Substitutions in a minibinder against a DUF2299 domain-containing protein

The target was a DUF2299 domain-containing protein from the TACK group.

Target sequence: MNASRMRDNVERWLIHEGLKFEDIKNPENTFQILVKHAGPAGVPVEIFEPKAQQGVLVIGSKVNMKNNQIARYLGFSEDEKAKFEKKVADYCYTIQAINKNTTEDGKRKIGVYVVLDKEGNINQQELFDAMDRVSEMHEKTARFLMKTF

Starting binder sequence: MSEKLKMAKNQGMLYLQAGDDPIKLYYKTAERFGISVEEIEKFLEEYKDKLTPKELLEKFIKFLEEKE

Modelled complex:
């Protein structure tokens, strides 16, 4: 199945649910879509298909560290940063979230993801269940960060 | 494939897609599967320089599967 079919399905389902979204350019993905305000909490959710794993749909959300958290993180030693990264990864594991963290525009972001690997046989309900789960994981992770800092 | 193994595979895939070095991930994942530091170091020493990152991940997932 080519990327344009899966993207078209995701687009159609988002439109059907009345969600607004935008395309994000990322050369590592066949497509990447951002839904800026998903779920009751209005969290950002990204949806993409990796070029290296066509037929796989990844749904995720990046939790922004608050300014006071970033300031404290920047004051950490390398050992303290590593210990923090391990704590986050371990927490994400307990809530069954795939964790990948990034730094974007000087801000540390904690990414949480779910993967739908059904060889392109993904339906609307599965997408929205995954988006709901990612929204829950986002909020749980944000609360964890508040308790950790 | 168990949910635990699926998570390990998907975590590795996300790192490879991003072009990141997954070596630290292998240590953490091995710990979760009850694999000693000695065992994972032996695995990496044997395969790390012989396989591409994708091939290494595939081999690592099989290694984990055998431990379940």
């Amino acid at each position: 199945m080519n990327a344009s079919r899966m993207r078209d399905n995701v687009e159609r389902w988002l439109i059907h649910e009345g969600l607004k979204f935008e395309d994000i350019k990322n050369p590592e993905n066949t497509f990447q879509i951002l839904v800026k305000h998903a779920g009751p909490a209005g969290v950002p959710v990204e949806i993409f298909e990796p070029k290296a794993q066509q037929g796989v749909l990844v749904i995720g959300s990046k939790v922004n560290m608050k300014n006071n958290q970033i300031a404290r993180y920047l004051g950490f030693s390398e050992d303290e940063k590593a210990k923090f990264e391990k704590k986050v990864a371990d927490y994400c594991y307990t809530i069954q979230a795939i964790n990948k963290n990034t730094t974007e525009d000087g801000k540390r972001k904690i990414g949480v993801y779910v993967v739908l690997d059904k060889e392109g046989n993904i339906n609307q309900q599965e997408l929205f269940d995954a988006m709901d789960r990612v929204s829950e994981m986002h909020e749980k992770t944000a609360r964890f960060l508040m308790k950790t800092f | 494939m168990s949910e635990k193994l699926k998570m390990a595979k998907n975590q590795g895939m996300l790192y490879l897609q991003a072009g990141d070095d997954p070596i630290k991930l292998y240590y953490k994942t091995a710990e979760r599967f009850g694999i000693s530091v000695e065992e994972i170091e032996k695995f990496l020493e044997e395969y790390k320089d012989k396989l591409t990152p994708k091939e290494l991940l595939e081999k690592f997932i099989k290694f984990l599967e055998e431990k379940e």

All structures and outcomes here were predicted by computation, and none was checked by experiment.

Step 1 made N10→R in the binder's first helix, where N10 had rested against target I98 and V115. Where this substitution was made, predicted affinity slipped. The variant could not be placed reliably on the target, so crowding by the long, charged arginine was only a guess.

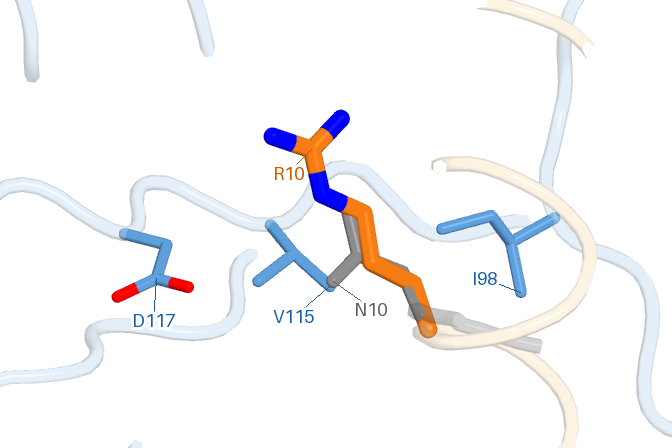
N10→R beside target I98, V115 and D117, with the old side chain gray, the new one orange and target residues blue. Here and below, any dashes link polar atoms that lie close in one sampled model; the text follows the consensus of the predictions, so the two can differ.

Step 2 made Q17→D in the first helix. Q17 had hydrogen-bonded to target N29 and touched P50. Following the substitution, the target was predicted to be bound far better than by the incumbent. D17 kept target P50 and traded N29 for packing and a hydrogen bond with Q53, which the shorter side chain may have suited. Binder M7 also gained target A97, while binder M13 and L14 lost target V115 and F48, respectively. This became the incumbent.

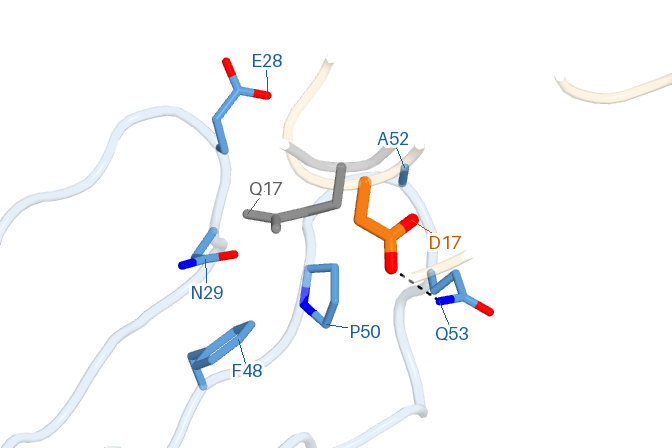
Q17→D with target E28, N29, F48, P50, A52 and Q53.

Step 3 tried M13→I at a first-helix position that lay against target Q53. The substitution greatly weakened modelled binding. No dependable pose emerged, though a stiff, β-branched isoleucine may have lacked methionine's reach.

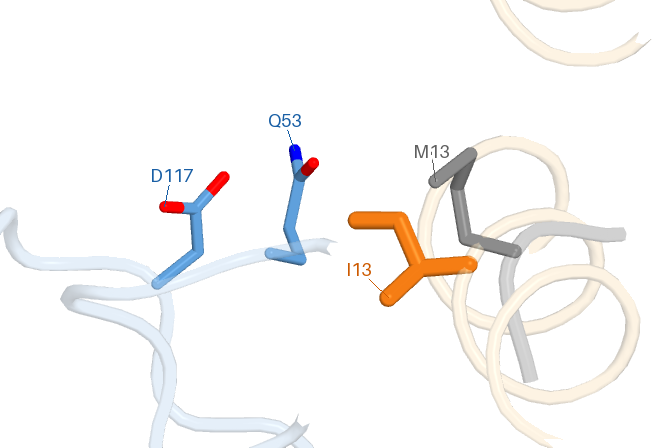
M13→I with target Q53 and D117.

Step 4 made R32→K in the second helix. R32 had formed a salt bridge with target D90, hydrogen-bonded to the A89 backbone and leaned on Y93. The way I saw it, this was a large loss for predicted binding. The pose was uncertain, but since lysine kept the charge, arginine's broad, flat end group probably mattered.

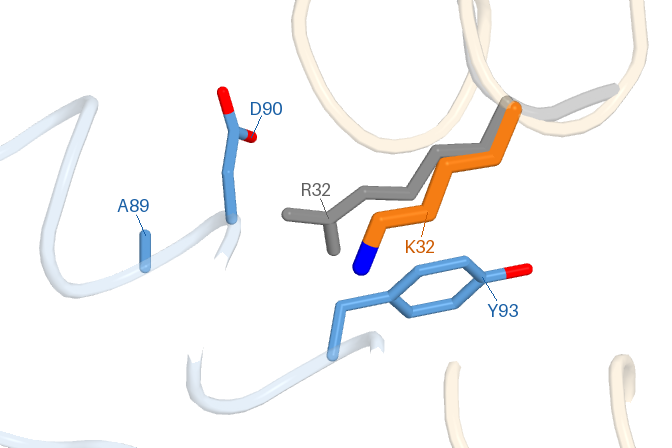
R32→K, laid onto the earlier design's pose, with target A89, D90 and Y93.

Step 5 tried N10→A, shortening the residue that met target I98 and V115. Where alanine was introduced, computed affinity fell sharply. The binder had no trustworthy placement. Taken with the arginine result, this suggested a preference for asparagine's intermediate size or neutral amide.

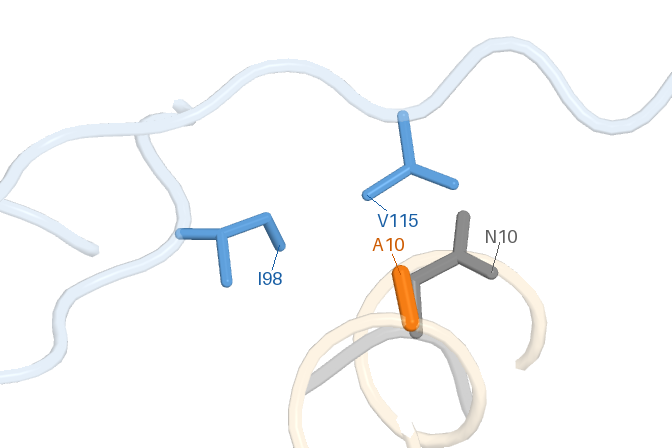
N10→A with target I98 and V115.

Step 6 made K9→L in the first helix, where K9 only grazed target D117. Following this change, the target was expected to be bound far worse than by the incumbent. The pose was unresolved, and so faint an original contact did not explain the drop.

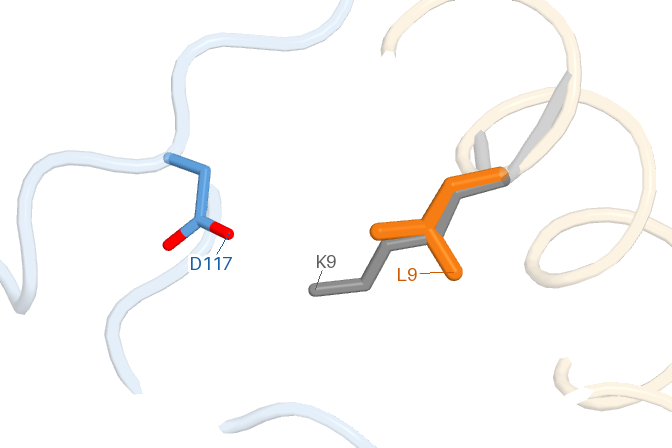
K9→L, laid onto the earlier design's pose, with target D117.

Step 7 tried L14→Q in the first helix. L14 had nestled among target I98, K100 and Y113. The substitution severely weakened predicted binding. No reliable complex was obtained, but a polar amide plausibly made a poor partner for these largely nonpolar surfaces, including the lysine's hydrocarbon stem.

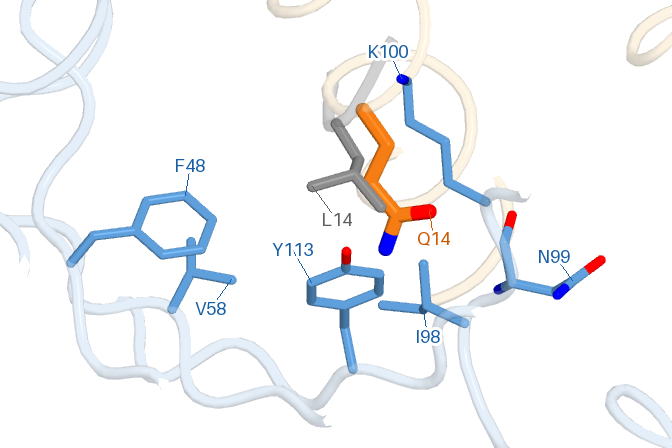
L14→Q, laid onto the earlier design's pose, with target F48, V58, I98, N99, K100 and Y113.

Step 8 made M7→F in the first helix, where methionine touched target Y93, Q96 and A97. As I read the prediction, this was a gain for binding. F7 kept those partners and added target I98, which binder L14 ceased to touch. The rigid ring probably filled this patch more fully. F7 was carried forward with D17.

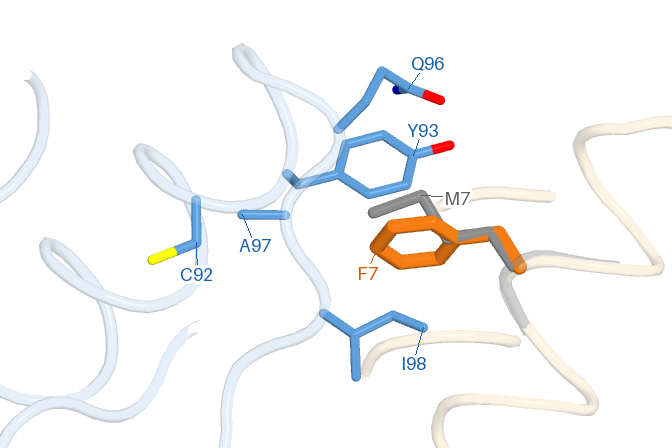
M7→F with target C92, Y93, Q96, A97 and I98.

Step 9 tried A18→H at a first-helix position that just brushed target E28 and K100. Where histidine was introduced, modelled affinity was about preserved. H18 lay against target E28 and F48 and hydrogen-bonded to N29, and binder L14 regained target I98. The added contacts brought no clear benefit, and the incumbent kept A18.

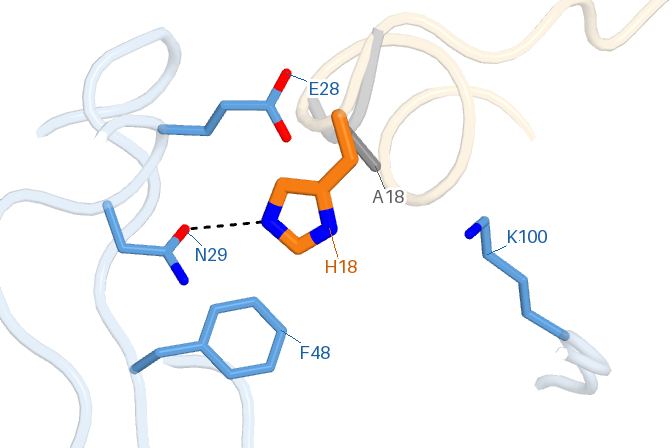
A18→H with target E28, N29, F48 and K100.

Step 10 combined K28→I and R32→W in the second helix. In the incumbent, K28 formed a salt bridge with target D90 but sat near the like-charged K86, while binder R32 rested on target Y93. Following both substitutions, the target was predicted to be bound better than by the incumbent. I28 packed against target K86 and A89, and W32 covered target A89 and Y93 while hydrogen-bonding to D90. Elsewhere, binder K4 reached target Y93, binder L14 recovered target F48, and binder E31 formed a salt bridge with target K86. Less repulsion and broader nonpolar contact may both have helped, but neither substitution could be credited alone. Both entered the incumbent.

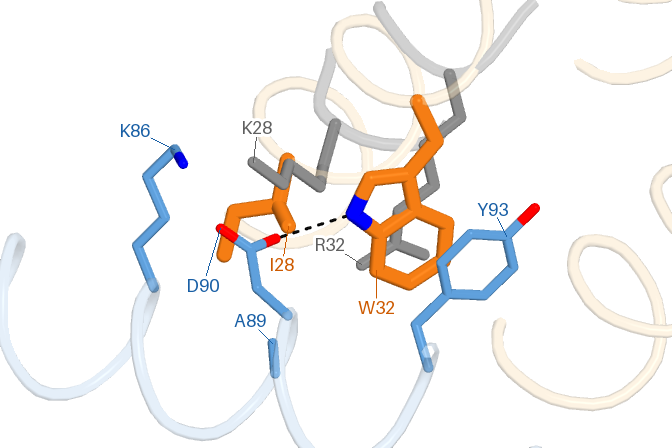
K28→I and R32→W with target K86, A89, D90 and Y93.

Step 11 made F7→S, replacing the ring that spanned target Y93, Q96, A97 and I98. The substitution greatly weakened computed binding. Of those partners, S7 retained only Y93. Binder W32 also lost target A89, although binder N10 picked up target I98. The small, polar serine probably left the patch underfilled.

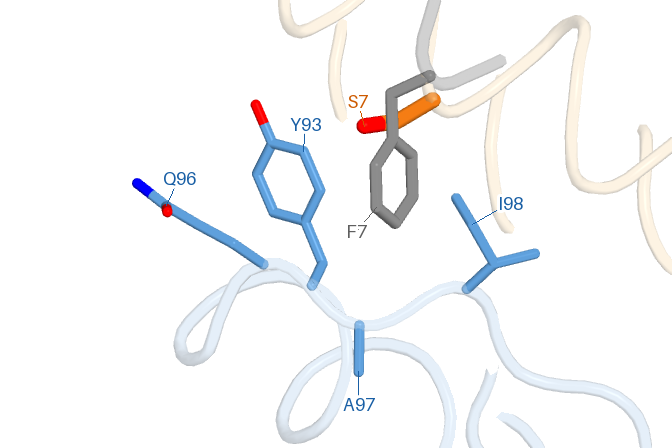
F7→S with target Y93, Q96, A97 and I98.

Step 12 tried Q11→L in the first helix. Q11 had touched target I98 and hydrogen-bonded to the N99 backbone. To my eye, this was essentially a non-event for predicted binding. L11 kept the packing without the hydrogen bond, suggesting that the bond was dispensable or that nonpolar contact compensated. Q11 stayed.

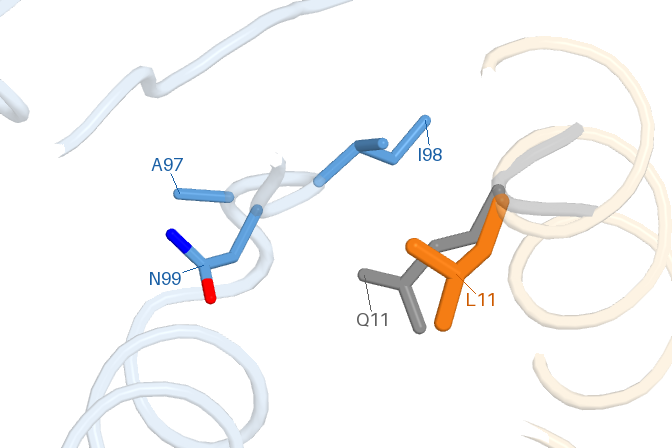
Q11→L with target A97, I98 and N99.

Step 13 made D17→T, where aspartate lay against target P50 and Q53 and hydrogen-bonded to the latter. Where threonine took its place, predicted affinity slipped. T17 touched only target P50, and a new hydrogen bond from binder Y15 to the target N99 backbone apparently did not compensate. Like the original glutamine, threonine missed target Q53, which pointed to that contact as aspartate's advantage.

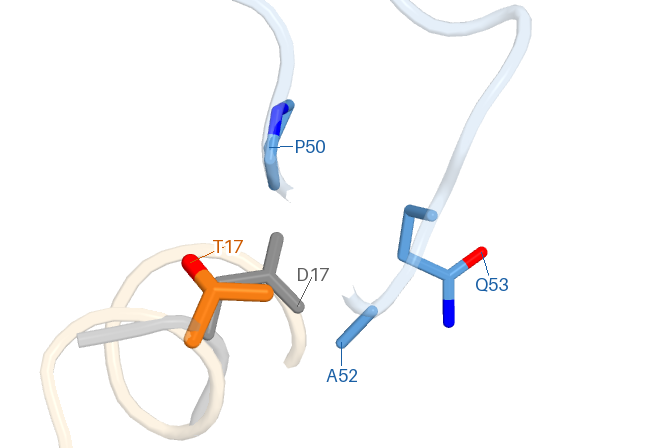
D17→T with target P50, A52 and Q53.

Step 14 tried D20→E in the loop after the first helix, where D20 packed against target K100 and formed a salt bridge with it. Following the substitution, the target was expected to be bound about as well as by the incumbent. E20 kept the salt bridge but not the packing, so charge seemed more important than length. D20 was retained.

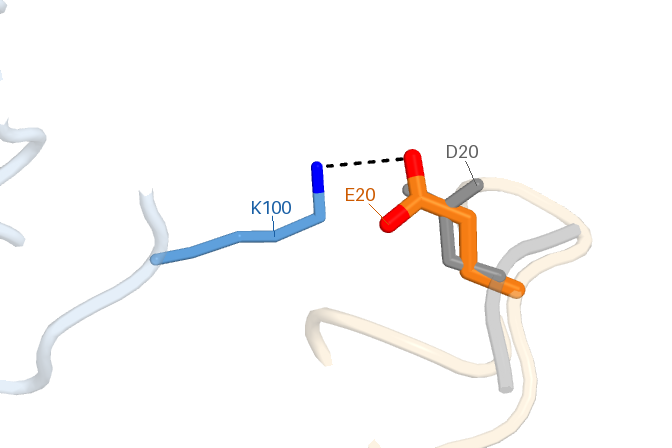
D20→E with target K100.

Step 15 paired F7→Y with W32→M. F7 had contacted target Y93, Q96, A97 and I98, while W32 had covered target A89 and Y93 and hydrogen-bonded to D90. Together the substitutions sharply weakened modelled binding. Y7 kept its neighbors and added a hydrogen bond to the target A97 backbone, but M32 held only target A89. Among other shifts, binder I28 lost that same alanine. Removing tryptophan's contacts was a plausible cause, though a cost from the tyrosine hydroxyl could not be excluded.

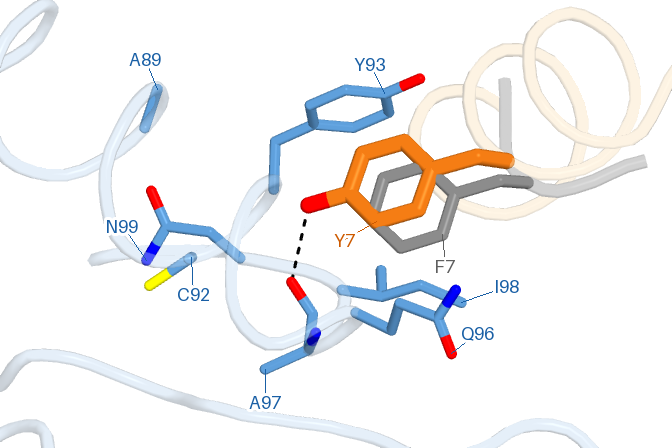
F7→Y with target A89, C92, Y93, Q96, A97, I98 and N99.

Step 16 made L14→Y, with leucine now seated against target F48, K100 and Y113. The way I saw it, this was a large loss for computed binding. Y14 kept those partners and even hydrogen-bonded to target Y113, so the contacts did not explain the result. The site may have tolerated bulk or polarity poorly, the latter also fitting the glutamine variant.

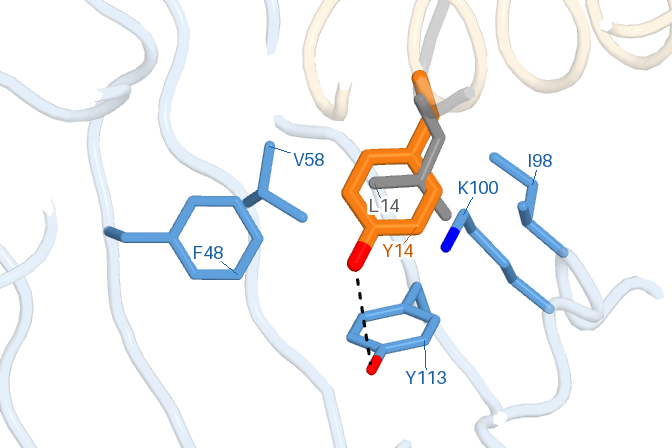
L14→Y with target F48, V58, I98, K100 and Y113.

Step 17 combined Y15→W in the first helix with W32→I. Y15 had leaned on target K100, and W32 had engaged target A89, D90 and Y93. Where both substitutions were made, predicted affinity dropped steeply. No credible pose remained and the effects could not be separated, although this pair, like that of step 15, removed the tryptophan at position 32.

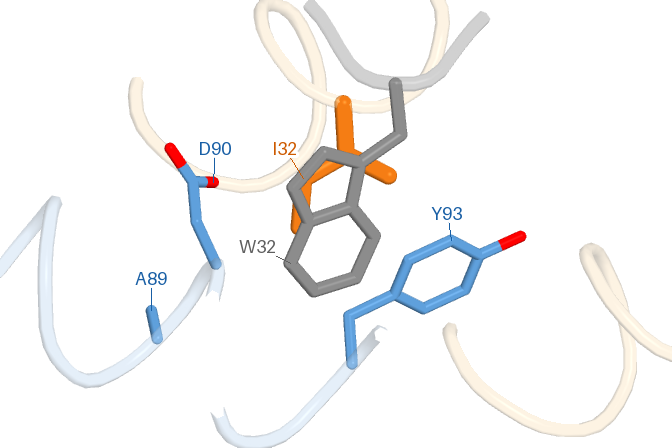
W32→I with target A89, D90 and Y93.

Step 18 tried K4→R in the first helix, where lysine rested on target Y93. Following the change, the target was predicted to be bound about as well as by the incumbent. R4 only skimmed that tyrosine, suggesting that the contact contributed little. K4 stayed.

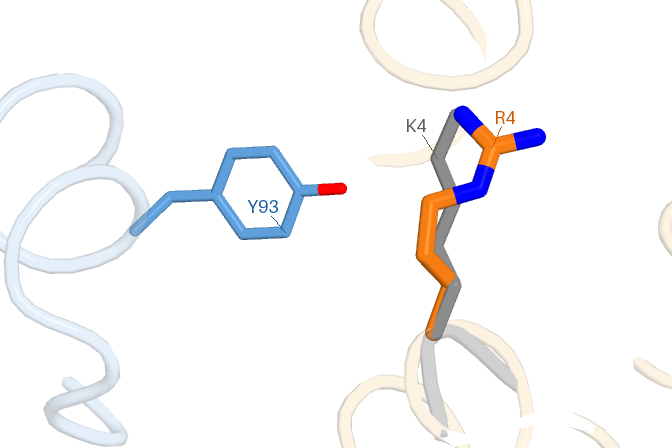
K4→R with target Y93.

The best design overall was the incumbent from step 10, carrying M7→F, Q17→D, K28→I and R32→W. It was predicted to bind far better than the starting design, and its interface was modelled with confidence.

Final binder sequence: MSEKLKFAKNQGMLYLDAGDDPIKLYYITAEWFGISVEEIEKFLEEYKDKLTPKELLEKFIKFLEEKE

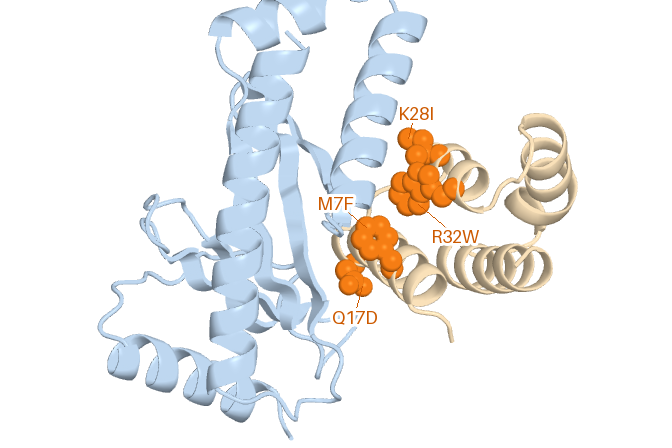
The whole final complex, with the target pale blue, the binder pale orange and side chains that differ from the start as orange spheres.

On the binder's first helix, the predictions favored phenylalanine at position 7 to span target Y93, Q96, A97 and I98, and a moderately sized nonpolar leucine at 14 against target F48, K100 and Y113. At 17 they favored a short aspartate able to hydrogen-bond to target Q53. On the second helix, they preferred I28 and W32 as a pair, covering the target helix from K86 to Y93 with a hydrogen bond to D90. Either acidic residue at binder position 20 suited target K100, and the substitutions tried at binder positions 4, 11 and 18 made little difference.

The predictions argued against a small polar residue at binder position 7, glutamine or tyrosine at 14, threonine at 17, lysine at 32 and both paired changes that removed W32. They also favored leaving binder K9, N10 and M13 alone, although the structural reasons were unclear. Overall they seemed to reward side chains of fitting size and polarity, since an added hydrogen bond did not reliably improve modelled binding.